The target is a polysaccharide biosynthesis protein from Archaea.

Target sequence: MKMKLMIVLGGGGHTEQMLRVVKMLGNKFEYIYIITHDDKVSEKRIEISGRIHEVRKAIIPYRSKLTWPFTLTLNLIKSFLIFLKEKPYAILSAGPGTSILISFIGKIFGTKIIFIESWSRVTNPSTSGKIVYKFADLFFVQWESLKKSYPKAIFAGRLS

Starting binder sequence: MTDRQKARKFLRKLRRSGASIYEAAALAAAFKKENGLSIDDYDLAAAVIYVFGSDLDDEADDD

A model of the two together, with the target as the first chain:
């Protein structure tokens, strides 16, 4: 039986980079893709099939009301149920904020947490990076300058 | 061998010697730098996941 690998598709370039890793791994794993409810594009980019689970964004910028506690609660429940069902070996993500909650729940389930900080973060850590770094099993940075903020980060660089 | 295959081979040696996934990833990054391998963070992450995601599984790739 293949081990399960959970991939957070964060939209845009995050999706493309995560699917690049999936292509390198090929058919060795059973893939579980996490997308946000409003992401209509990432699913179409999937080349290696896997189960798809939708979650809501943790924070909706245009709604300053107390809707985020409700959305957070729904995401907690959904994430917990996904991990009860799937029990993946590892979760791979690069952000955005959706990665924080799903990764934290995964850590509680004993899942390996693997995070890759965005290439656009040369000196200033992302919010999701700062939080996930505290509990990640592997944390990658694409710029050596970020090792000041992330002493335990792995730096291999970018293809140039 | 491709640079990705070199990284996987190095990682398998580390796994067999009992290295943690973190230790193996850190040493593989140093190995890449020392040997001038054309792999980035995504290549390295993939290599680590590939090797360690088969924990206690067959050794068909060890040859």
């Amino acid at each position: 039986m293949k081990m399960k690998l959970m991939i957070v598709l964060g939209g845009g370039g995050h999706t493309e980079q995560m699917l690049r890793v999936v292509k390198m791994l090929g058919n060795k794993f059973e893939y579980i893709y996490i997308i946000t409810h409003d992401d209509k594009v990432s699913e179409k980019r999937i080349e290696i099939s896997g189960r798809i689970h939708e979650v809501r964004k943790a924070i909706i910028p245009y709604r300053s009301k107390l809707t985020w506690p409700f959305t957070l609660t729904l995401n907690l429940i959904k994430s917990f149920l996904i991990f009860l069902k799937e029990k993946p070996y590892a979760i791979l993500s690069a952000g955005p904020g959706t990665s924080i909650l799903i990764s934290f729940i995964g850590k509680i389930f004993g899942t390996k947490i693997i995070f890759i900080e965005s290439w656009s973060r040369v000196t200033n850590p992302s919010t999701s990076g700062k939080i996930v770094y505290k509990f990640a099993d592997l944390f990658f940075v694409q710029w050596e300058s970020l090792k000041k903020s992330y002493p335990k980060a792995i730096f291999a660089g970018r293809l140039s | 061998m491709t640079d990705r295959q070199k990284a996987r081979k190095f990682l398998r040696k580390l796994r067999r010697s009992g290295a943690s996934i973190y230790e193996a990833a850190a040493l593989a990054a140093a190995f890449k730098k020392e040997n001038g391998l054309s792999i980035d963070d995504y290549d390295l992450a993939a290599a680590v996941i590939y090797v360690f995601g088969s924990d206690l599984d067959d050794e068909a790739d060890d040859d």

All structures and binding effects described here, however plausible, are computed rather than measured.

## Step 1: Positions 21, 46 and 54

The starting binder, our first parent, receives three replacements: isoleucine 21 to valine, alanine 46 to phenylalanine and serine 54 to asparagine. On the target, Ile21 touches Leu138, Ala46 rests against Met24 and Leu25, and Ser54 grazes Lys28.

What these replacements do is sharply reduce predicted binding. No reliable bound structure emerges, so any explanation is tentative, but a phenyl ring may not fit where a methyl group sat.

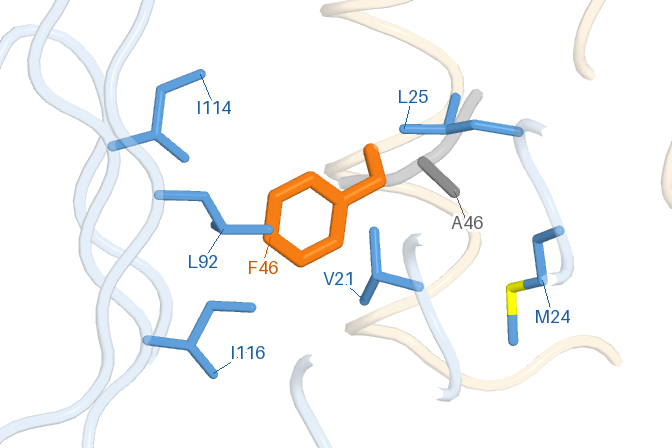
Alanine 46 to phenylalanine, overlaid on the parent's pose near Met24 and Leu25, with the old side chain gray, the new one orange and target residues blue. Throughout, dashed lines are the polar contacts of just the one model drawn; the description keeps to bonds found in a majority of the models.

## Step 2: Positions 21, 22 and 55

The replacements are isoleucine 21 to alanine, tyrosine 22 to alanine and aspartate 55 to glutamate. Ile21 and Tyr22 both cover target Leu138, and Tyr22 also touches Ile154 and hydrogen-bonds to the Lys152 backbone. Asp55 brushes target Met3.

The variant's predicted affinity is far lower than the parent's, and its placement is uncertain. Trimming two large neighbors probably uncovers a hydrophobic patch.

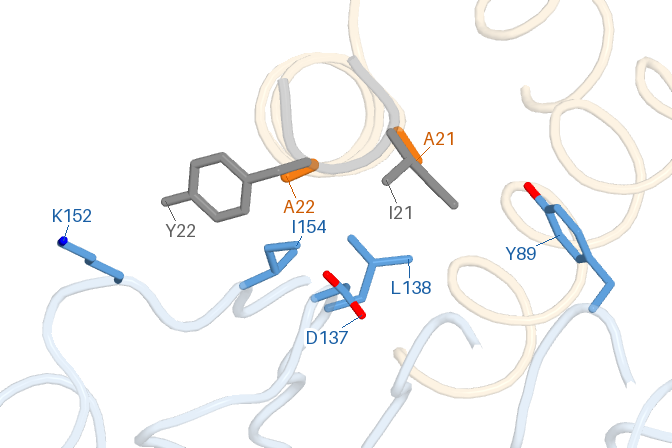
Isoleucine 21 and tyrosine 22 to alanine, beside target Leu138, Lys152 and Ile154.

## Step 3: Positions 40, 42 and 53

Here we change aspartate 40 to tryptophan, tyrosine 42 to leucine and glycine 53 to isoleucine. Asp40 forms a salt bridge with target Arg20, while Tyr42 lies against Gln17, Met18, Val21 and Ile116 and hydrogen-bonds to Gln142. Gly53 skims target Met3, Phe29 and Tyr89.

Swap these in and the binder ends up much weaker in the model, with no trustworthy pose. Neither tryptophan nor leucine can restore the polar bond it displaces, which may explain the loss.

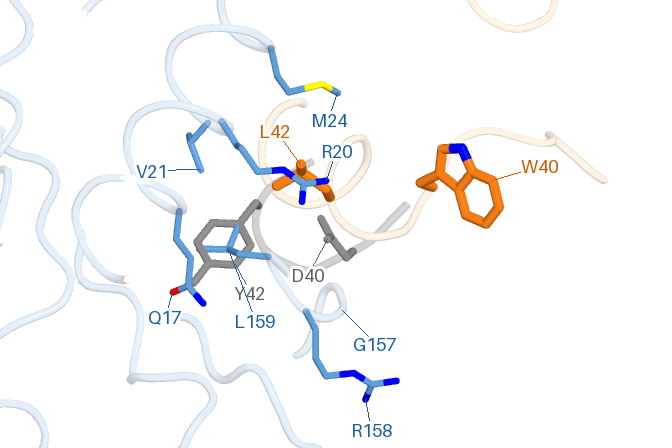
Aspartate 40 to tryptophan and tyrosine 42 to leucine, near target Gln17, Arg20 and Val21.

## Step 4: Positions 21, 39 and 46

This step combines isoleucine 21 to valine, isoleucine 39 to leucine and alanine 46 to aspartate. Ile21 meets target Leu138, Ile39 lightly touches Ala156 and Leu159, and Ala46 faces Met24 and Leu25.

Modelled binding drops steeply, and no dependable complex is found. Burying a carboxylate against nonpolar side chains is costly, although Val21, shared with step 1, could also be responsible.

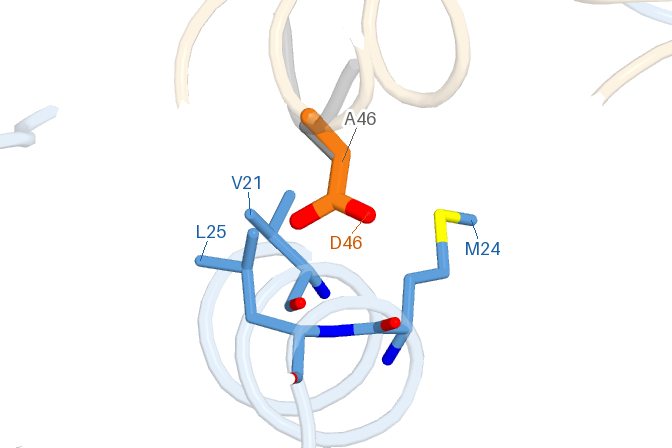
Alanine 46 to aspartate, overlaid on the parent's pose by target Val21, Met24 and Leu25.

## Step 5: Positions 8, 40 and 43

We change arginine 8 to tyrosine, aspartate 40 to serine and aspartate 43 to histidine. Arg8 hydrogen-bonds to the backbone of target Met24, and both aspartates pair with target Arg20.

Following these replacements, the binder is expected to bind far less tightly. Its pose is unresolved, but leaving that arginine with neither acidic partner is a plausible cause.

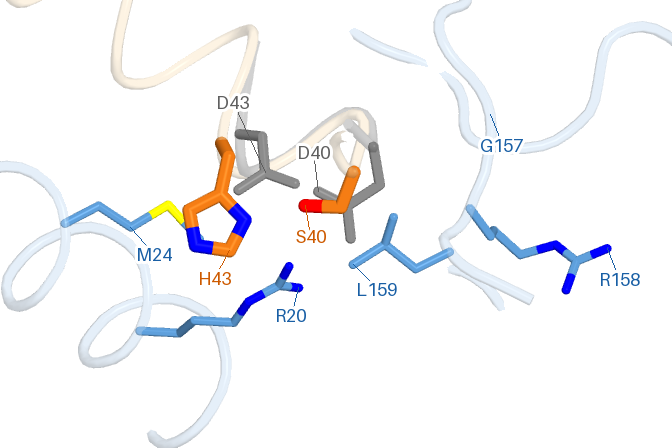
Aspartate 40 to serine and aspartate 43 to histidine, overlaid on the parent's pose around target Arg20.

## Step 6: Positions 8, 25 and 38

Next come arginine 8 to phenylalanine, alanine 25 to valine and serine 38 to leucine. On the target, Arg8 bonds to the Met24 backbone, Ala25 sits against Ile154, and Ser38 just reaches Leu159.

When this set is evaluated, the result is a much looser predicted binder with no settled position. Branched valine may hold the binder's second helix away from the target strand.

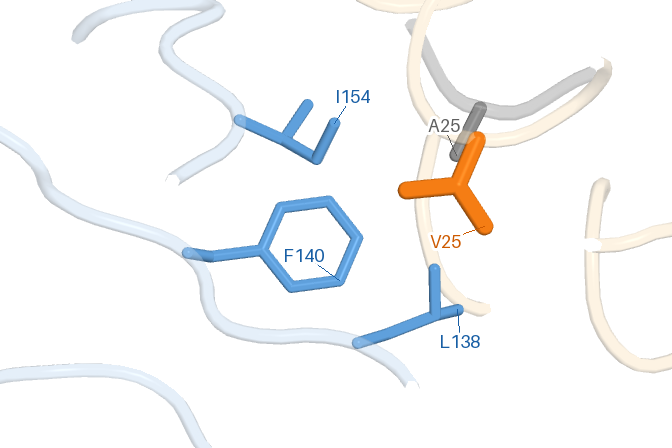
Alanine 25 to valine, overlaid on the parent's pose near target Leu138, Phe140 and Ile154.

## Step 7: Positions 21, 44 and 45

The variant carries isoleucine 21 to asparagine, leucine 44 to asparagine and alanine 45 to valine. Ile21 contacts target Leu138, while Leu44 and Ala45, in the binder's third helix, share target Phe140. Leu44 also touches Ala156.

Their combined effect is to cut predicted binding severely, leaving no credible pose. Two polar amides likely suit this oily surface poorly, and valine may add crowding.

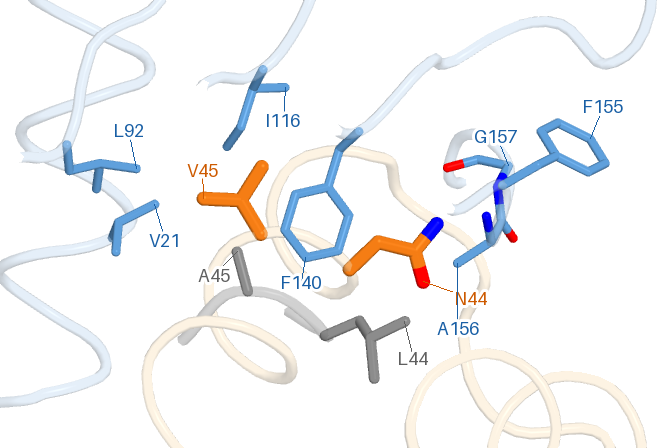
Leucine 44 to asparagine and alanine 45 to valine, overlaid on the parent's pose by target Phe140 and Ala156.

## Step 8: Positions 25, 32 and 39

We make alanine 25 to leucine, lysine 32 to glutamate and isoleucine 39 to glutamine. Ala25 touches target Ile154, Lys32 hydrogen-bonds to the Ala156 backbone, and Ile39 brushes Ala156 and Leu159.

Computed affinity is far below the parent's, and the binder cannot be placed reliably. Leucine may be too large, and glutamate cannot donate a hydrogen bond to a backbone carbonyl as lysine can.

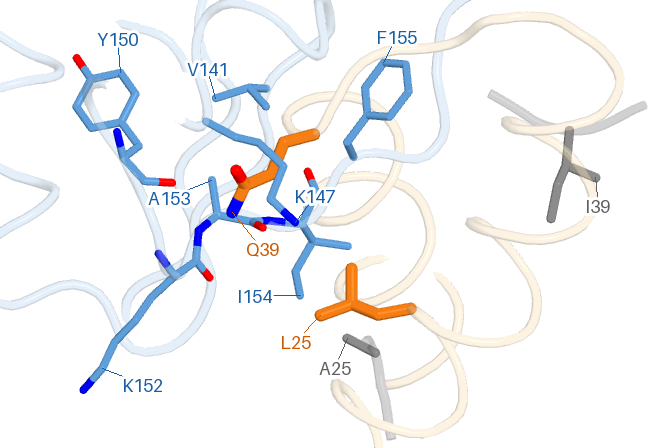
Alanine 25 to leucine and isoleucine 39 to glutamine, overlaid on the parent's pose with target Lys152, Ile154 and Phe155.

## Step 9: Positions 41, 50 and 53

The replacements are aspartate 41 to alanine, tyrosine 50 to arginine and glycine 53 to phenylalanine. Asp41 lies against target Phe140 and hydrogen-bonds to the backbones of Gln142, Ala156 and Gly157. Tyr50 leans on target Leu25 and Lys28, and Gly53 skims Met3, Phe29 and Tyr89.

With these swapped in, the binder ends up stronger by prediction, and it becomes the parent. Phe53 nestles among target Met3, Phe29, Tyr89, Ala90 and Ile114, apparently filling a hydrophobic pocket that glycine left vacant. Ala41 touches target Gln142 and forms a backbone-to-backbone hydrogen bond with Ala156, perhaps sparing the cost of burying a charge. Arg50 bonds to the target's Met24 backbone, while Arg8 loses its bond there. No single replacement can be given the credit.

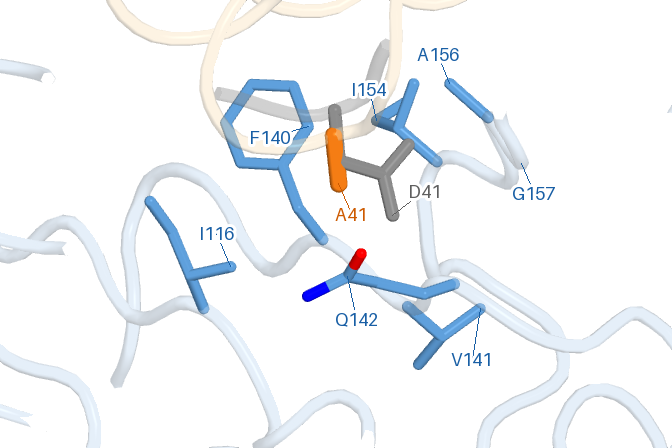
Aspartate 41 to alanine, among target Phe140, Gln142, Ala156 and Gly157.

## Step 10: Positions 43, 49 and 53

We now change aspartate 43 to serine, isoleucine 49 to alanine and phenylalanine 53 to glycine. In this parent Asp43 pairs with target Arg158, Ile49 contacts Leu25, Leu92 and Ile114, and Phe53 occupies the pocket by Phe29 and Tyr89.

Binding falls heavily, according to the model, which offers no firm pose. Removing two adjacent hydrophobic anchors probably leaves much of the target's nonpolar surface uncovered.

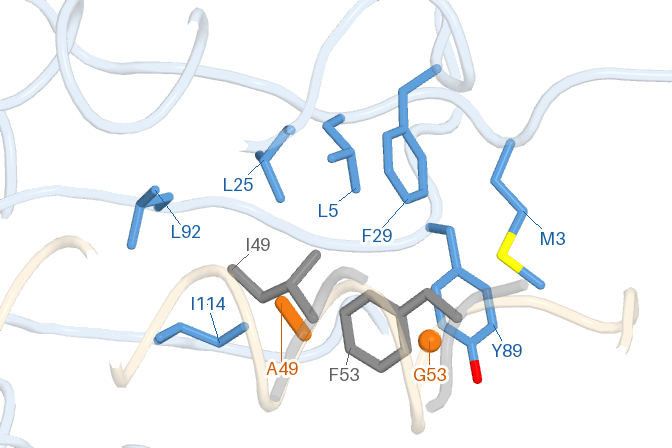
Isoleucine 49 to alanine and phenylalanine 53 to glycine, overlaid on the parent's pose near target Leu25, Phe29, Tyr89 and Ile114.

## Step 11: Positions 40, 45 and 59

This variant has aspartate 40 to alanine, alanine 45 to lysine and glutamate 59 to arginine. Asp40 bridges target Arg20 and Arg158, Ala45 rests on Ile116 and Phe140, and Glu59 has no lasting contact.

After these changes, the binder is expected to hold far less tightly, and its orientation is in doubt. Losing the salt bridges and pushing a long, charged side chain into a nonpolar site could each be damaging.

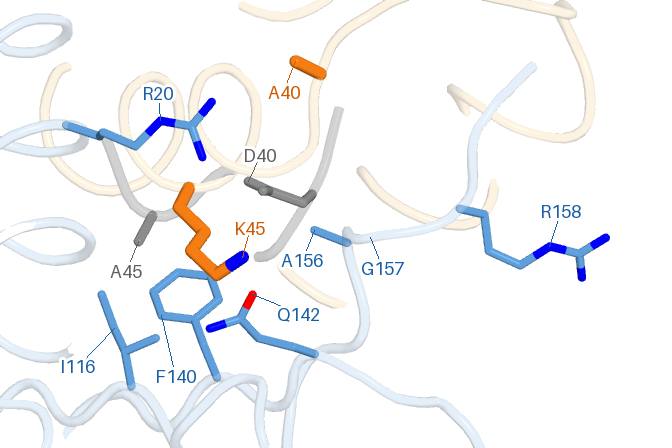
Aspartate 40 to alanine and alanine 45 to lysine, with target Arg20, Ile116, Phe140 and Arg158.

## Step 12: Positions 4, 22 and 39

The changes are arginine 4 to threonine, tyrosine 22 to aspartate and isoleucine 39 to glutamate. Arg4 touches target Met24 and lies near the similarly charged Arg158. Tyr22 covers target Leu138 and Ile154 and bonds to the Lys152 backbone, while Ile39 grazes Ala156 through Arg158.

Evaluation gives a far looser predicted binder than the parent, without a convincing pose. As in step 2, losing the tyrosine ring may strip cover from a hydrophobic patch.

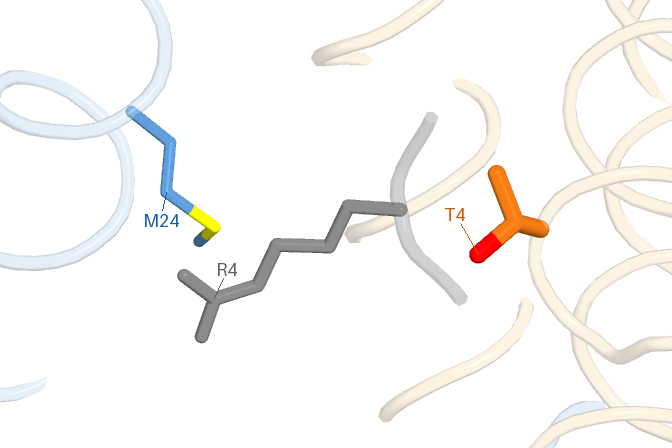
Arginine 4 to threonine, overlaid on the parent's pose next to target Met24.

## Step 13: Positions 29, 41 and 43

We introduce alanine 29 to valine, alanine 41 to asparagine and aspartate 43 to phenylalanine. On the target, Ala29 brushes Ile154 and Phe155, Ala41 touches Gln142 and bonds to the Ala156 backbone, and Asp43 pairs with Arg158.

What this does is greatly reduce computed binding. Val29 remains marginal, Asn41 only skims target Gly157 through Leu159, and Phe43 scarcely reaches Met24. The backbone bond and salt bridge both disappear, suggesting that the larger residues unseat the start of the third helix.

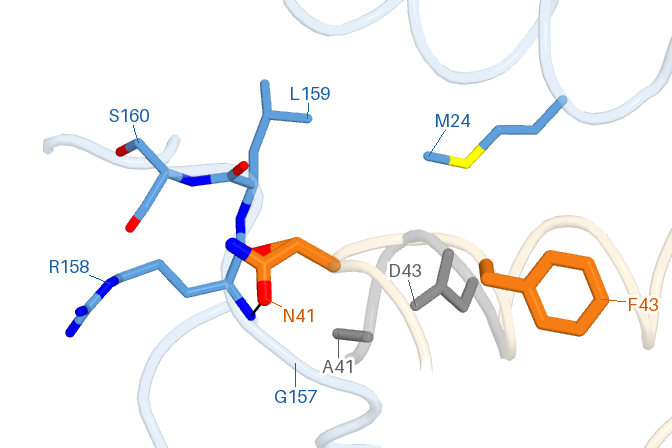
Alanine 41 to asparagine and aspartate 43 to phenylalanine, with the parent overlaid on the new pose near target Met24, Gly157 and Arg158.

## Step 14: Positions 32, 33 and 44

Here the replacements are lysine 32 to glutamate, lysine 33 to glutamine and leucine 44 to phenylalanine. Lys32 touches target Ala156 and bonds to the Gly157 backbone, Lys33 grazes Glu144 and Ser160, and Leu44 contacts Phe140 and Ala156.

The variant's affinity appears much lower in the prediction. Yet Gln33 gains a hydrogen bond to the backbone of target Phe155, and Phe44 adds contact with Ile154. These gains presumably fail to offset Glu32 losing its backbone bond and Asp43 losing its salt bridge.

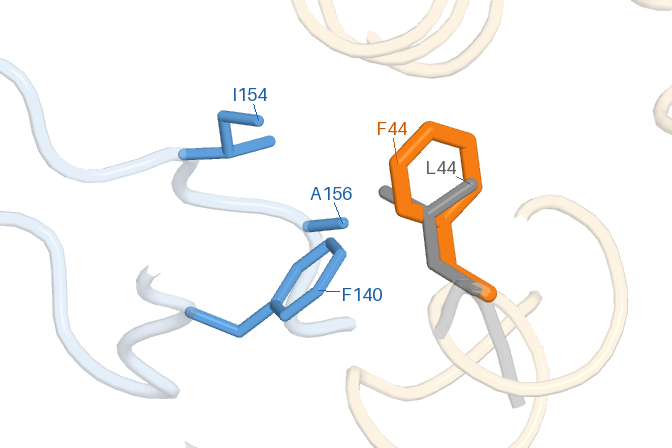
Leucine 44 to phenylalanine, against target Phe140, Ile154 and Ala156.

## Step 15: Positions 29, 44 and 45

This step joins alanine 29 to proline, leucine 44 to phenylalanine and alanine 45 to threonine. Ala29 lightly touches target Ile154 and Phe155, Leu44 meets Phe140 and Ala156, and Ala45 meets Ile116 and Phe140.

Make these swaps and the modelled binder ends up far weaker. Thr45 keeps alanine's partners, but Phe44 loses target Phe140 and Pro29 makes no stable contact. Proline may distort the second helix, which fits the altered contacts of binder Tyr22 and Lys32.

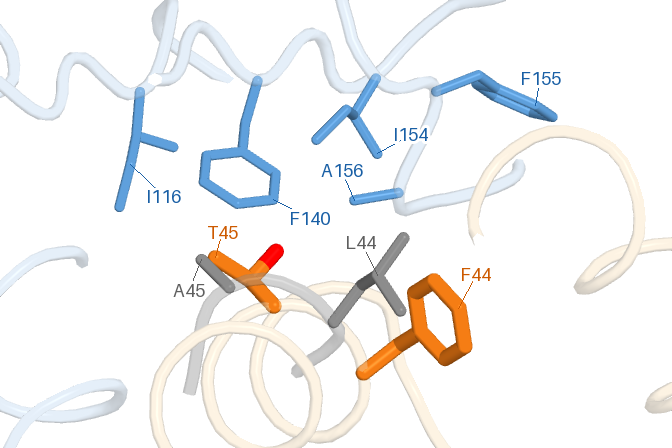
Leucine 44 to phenylalanine and alanine 45 to threonine, near target Ile116, Phe140 and Ala156.

## Step 16: Positions 40, 45 and 46

We change aspartate 40 to glutamine, alanine 45 to isoleucine and alanine 46 to tyrosine. Asp40 pairs with target Arg20 and Arg158, Ala45 sits on Ile116 and Phe140, and Ala46 touches Met24.

Predicted binding drops sharply, and no secure pose remains. Glutamine lacks the charge for a salt bridge, and two bulky residues probably prevent the helix from lying close to the target.

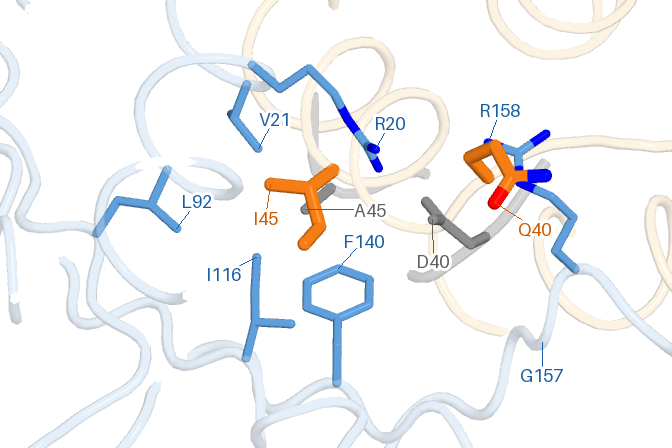
Aspartate 40 to glutamine and alanine 45 to isoleucine, overlaid on the parent's pose with target Arg20, Ile116, Phe140 and Arg158.

## Step 17: Positions 4, 25 and 29

The set is arginine 4 to asparagine, alanine 25 to lysine and alanine 29 to valine. On the target, Arg4 touches Met24 near Arg158, Ala25 rests on Ile154, and Ala29 grazes Ile154 and Phe155.

Following these replacements, the binder should, by prediction, bind much less tightly. Asn4 and Lys25 only brush target Met24 and Lys152, respectively, and Val29 has no persistent partner. Binder Tyr22 loses its Ile154 contact and Lys152 bond, suggesting that added bulk displaces the second helix.

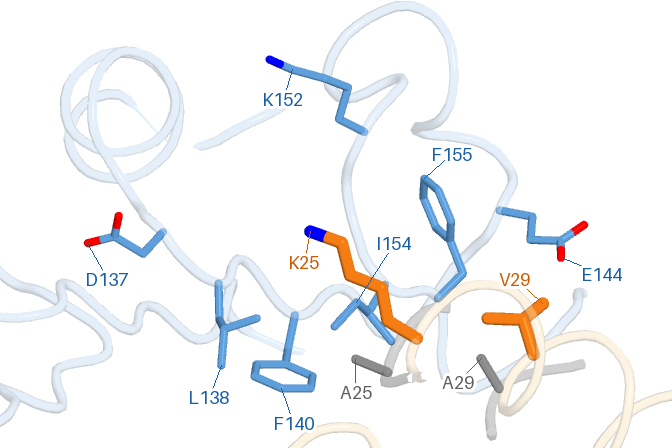
Alanine 25 to lysine and alanine 29 to valine, near target Lys152, Ile154 and Phe155.

## Step 18: Positions 42, 43 and 54

The replacements are tyrosine 42 to aspartate, aspartate 43 to alanine and serine 54 to threonine. Tyr42 lies against target Gln17, Met18, Val21, Ile116 and Gln142, Asp43 pairs with Arg158, and Ser54 has no steady partner.

On evaluation, this is a tighter predicted binder than the parent, and all three replacements are kept. Asp42 hydrogen-bonds to target Gln17 and Gln142, forms a salt bridge with Arg20 and touches Val21. Ala43 settles against target Met24, and Thr54 against Phe29. In effect the negative charge moves by one residue, to a site that seems to offer more polar partners, which leucine in step 3 could not have used. The individual contributions remain unseparated.

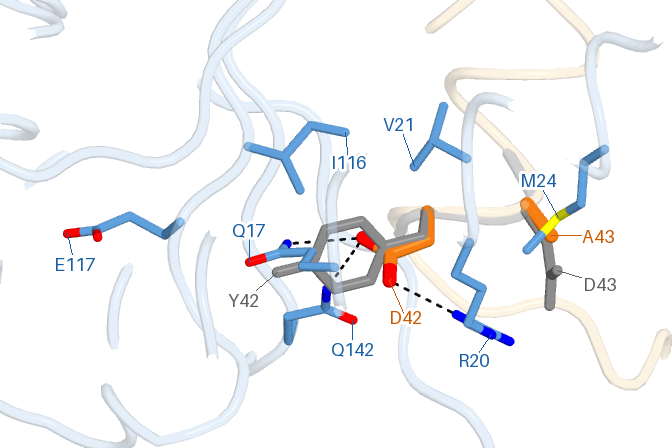
Tyrosine 42 to aspartate and aspartate 43 to alanine, with target Gln17, Arg20, Met24 and Gln142.

## What the target wants

The best design combines the replacements of steps 9 and 18. It is predicted to bind far better than the starting binder, with a confidently modelled interface.

Final binder sequence: MTDRQKARKFLRKLRRSGASIYEAAALAAAFKKENGLSIDADALAAAVIRVFFTDLDDEADDD

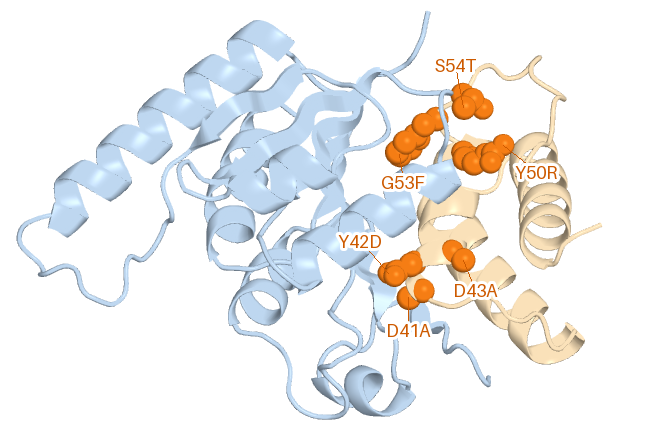
The final complex, with the target pale blue, the binder pale orange and side chains that differ from the start as orange spheres.

Because replacements always come in groups, the preferences at single positions are inferences. The predictions favor a third helix that lies close to a largely hydrophobic surface. Binder Leu44 covers target Phe140, Ile49 meets Leu25, Leu92 and Ile114, and aromatic Phe53 fills the pocket by Phe29 and Tyr89, with Thr54 alongside. Small alanines at binder positions 41, 43, 45 and 46 seem to permit that close approach.

Polar groups are favored where partners await them. Binder Asp40 and Asp42 engage target Arg20, with Asp42 also bonding to Gln17 and Gln142, while binder Lys32 and Arg50 donate hydrogen bonds to the target backbone. On the second helix, the models favor Ile21 and Tyr22 over target Leu138, and a small Ala25 against Ile154.

The predictions argue against enlarging binder positions 25, 29, 45 or 46, placing charge against the nonpolar surface, and shrinking the hydrophobic anchors. They also disfavor removing the acid at position 40 or reversing the charge at position 32.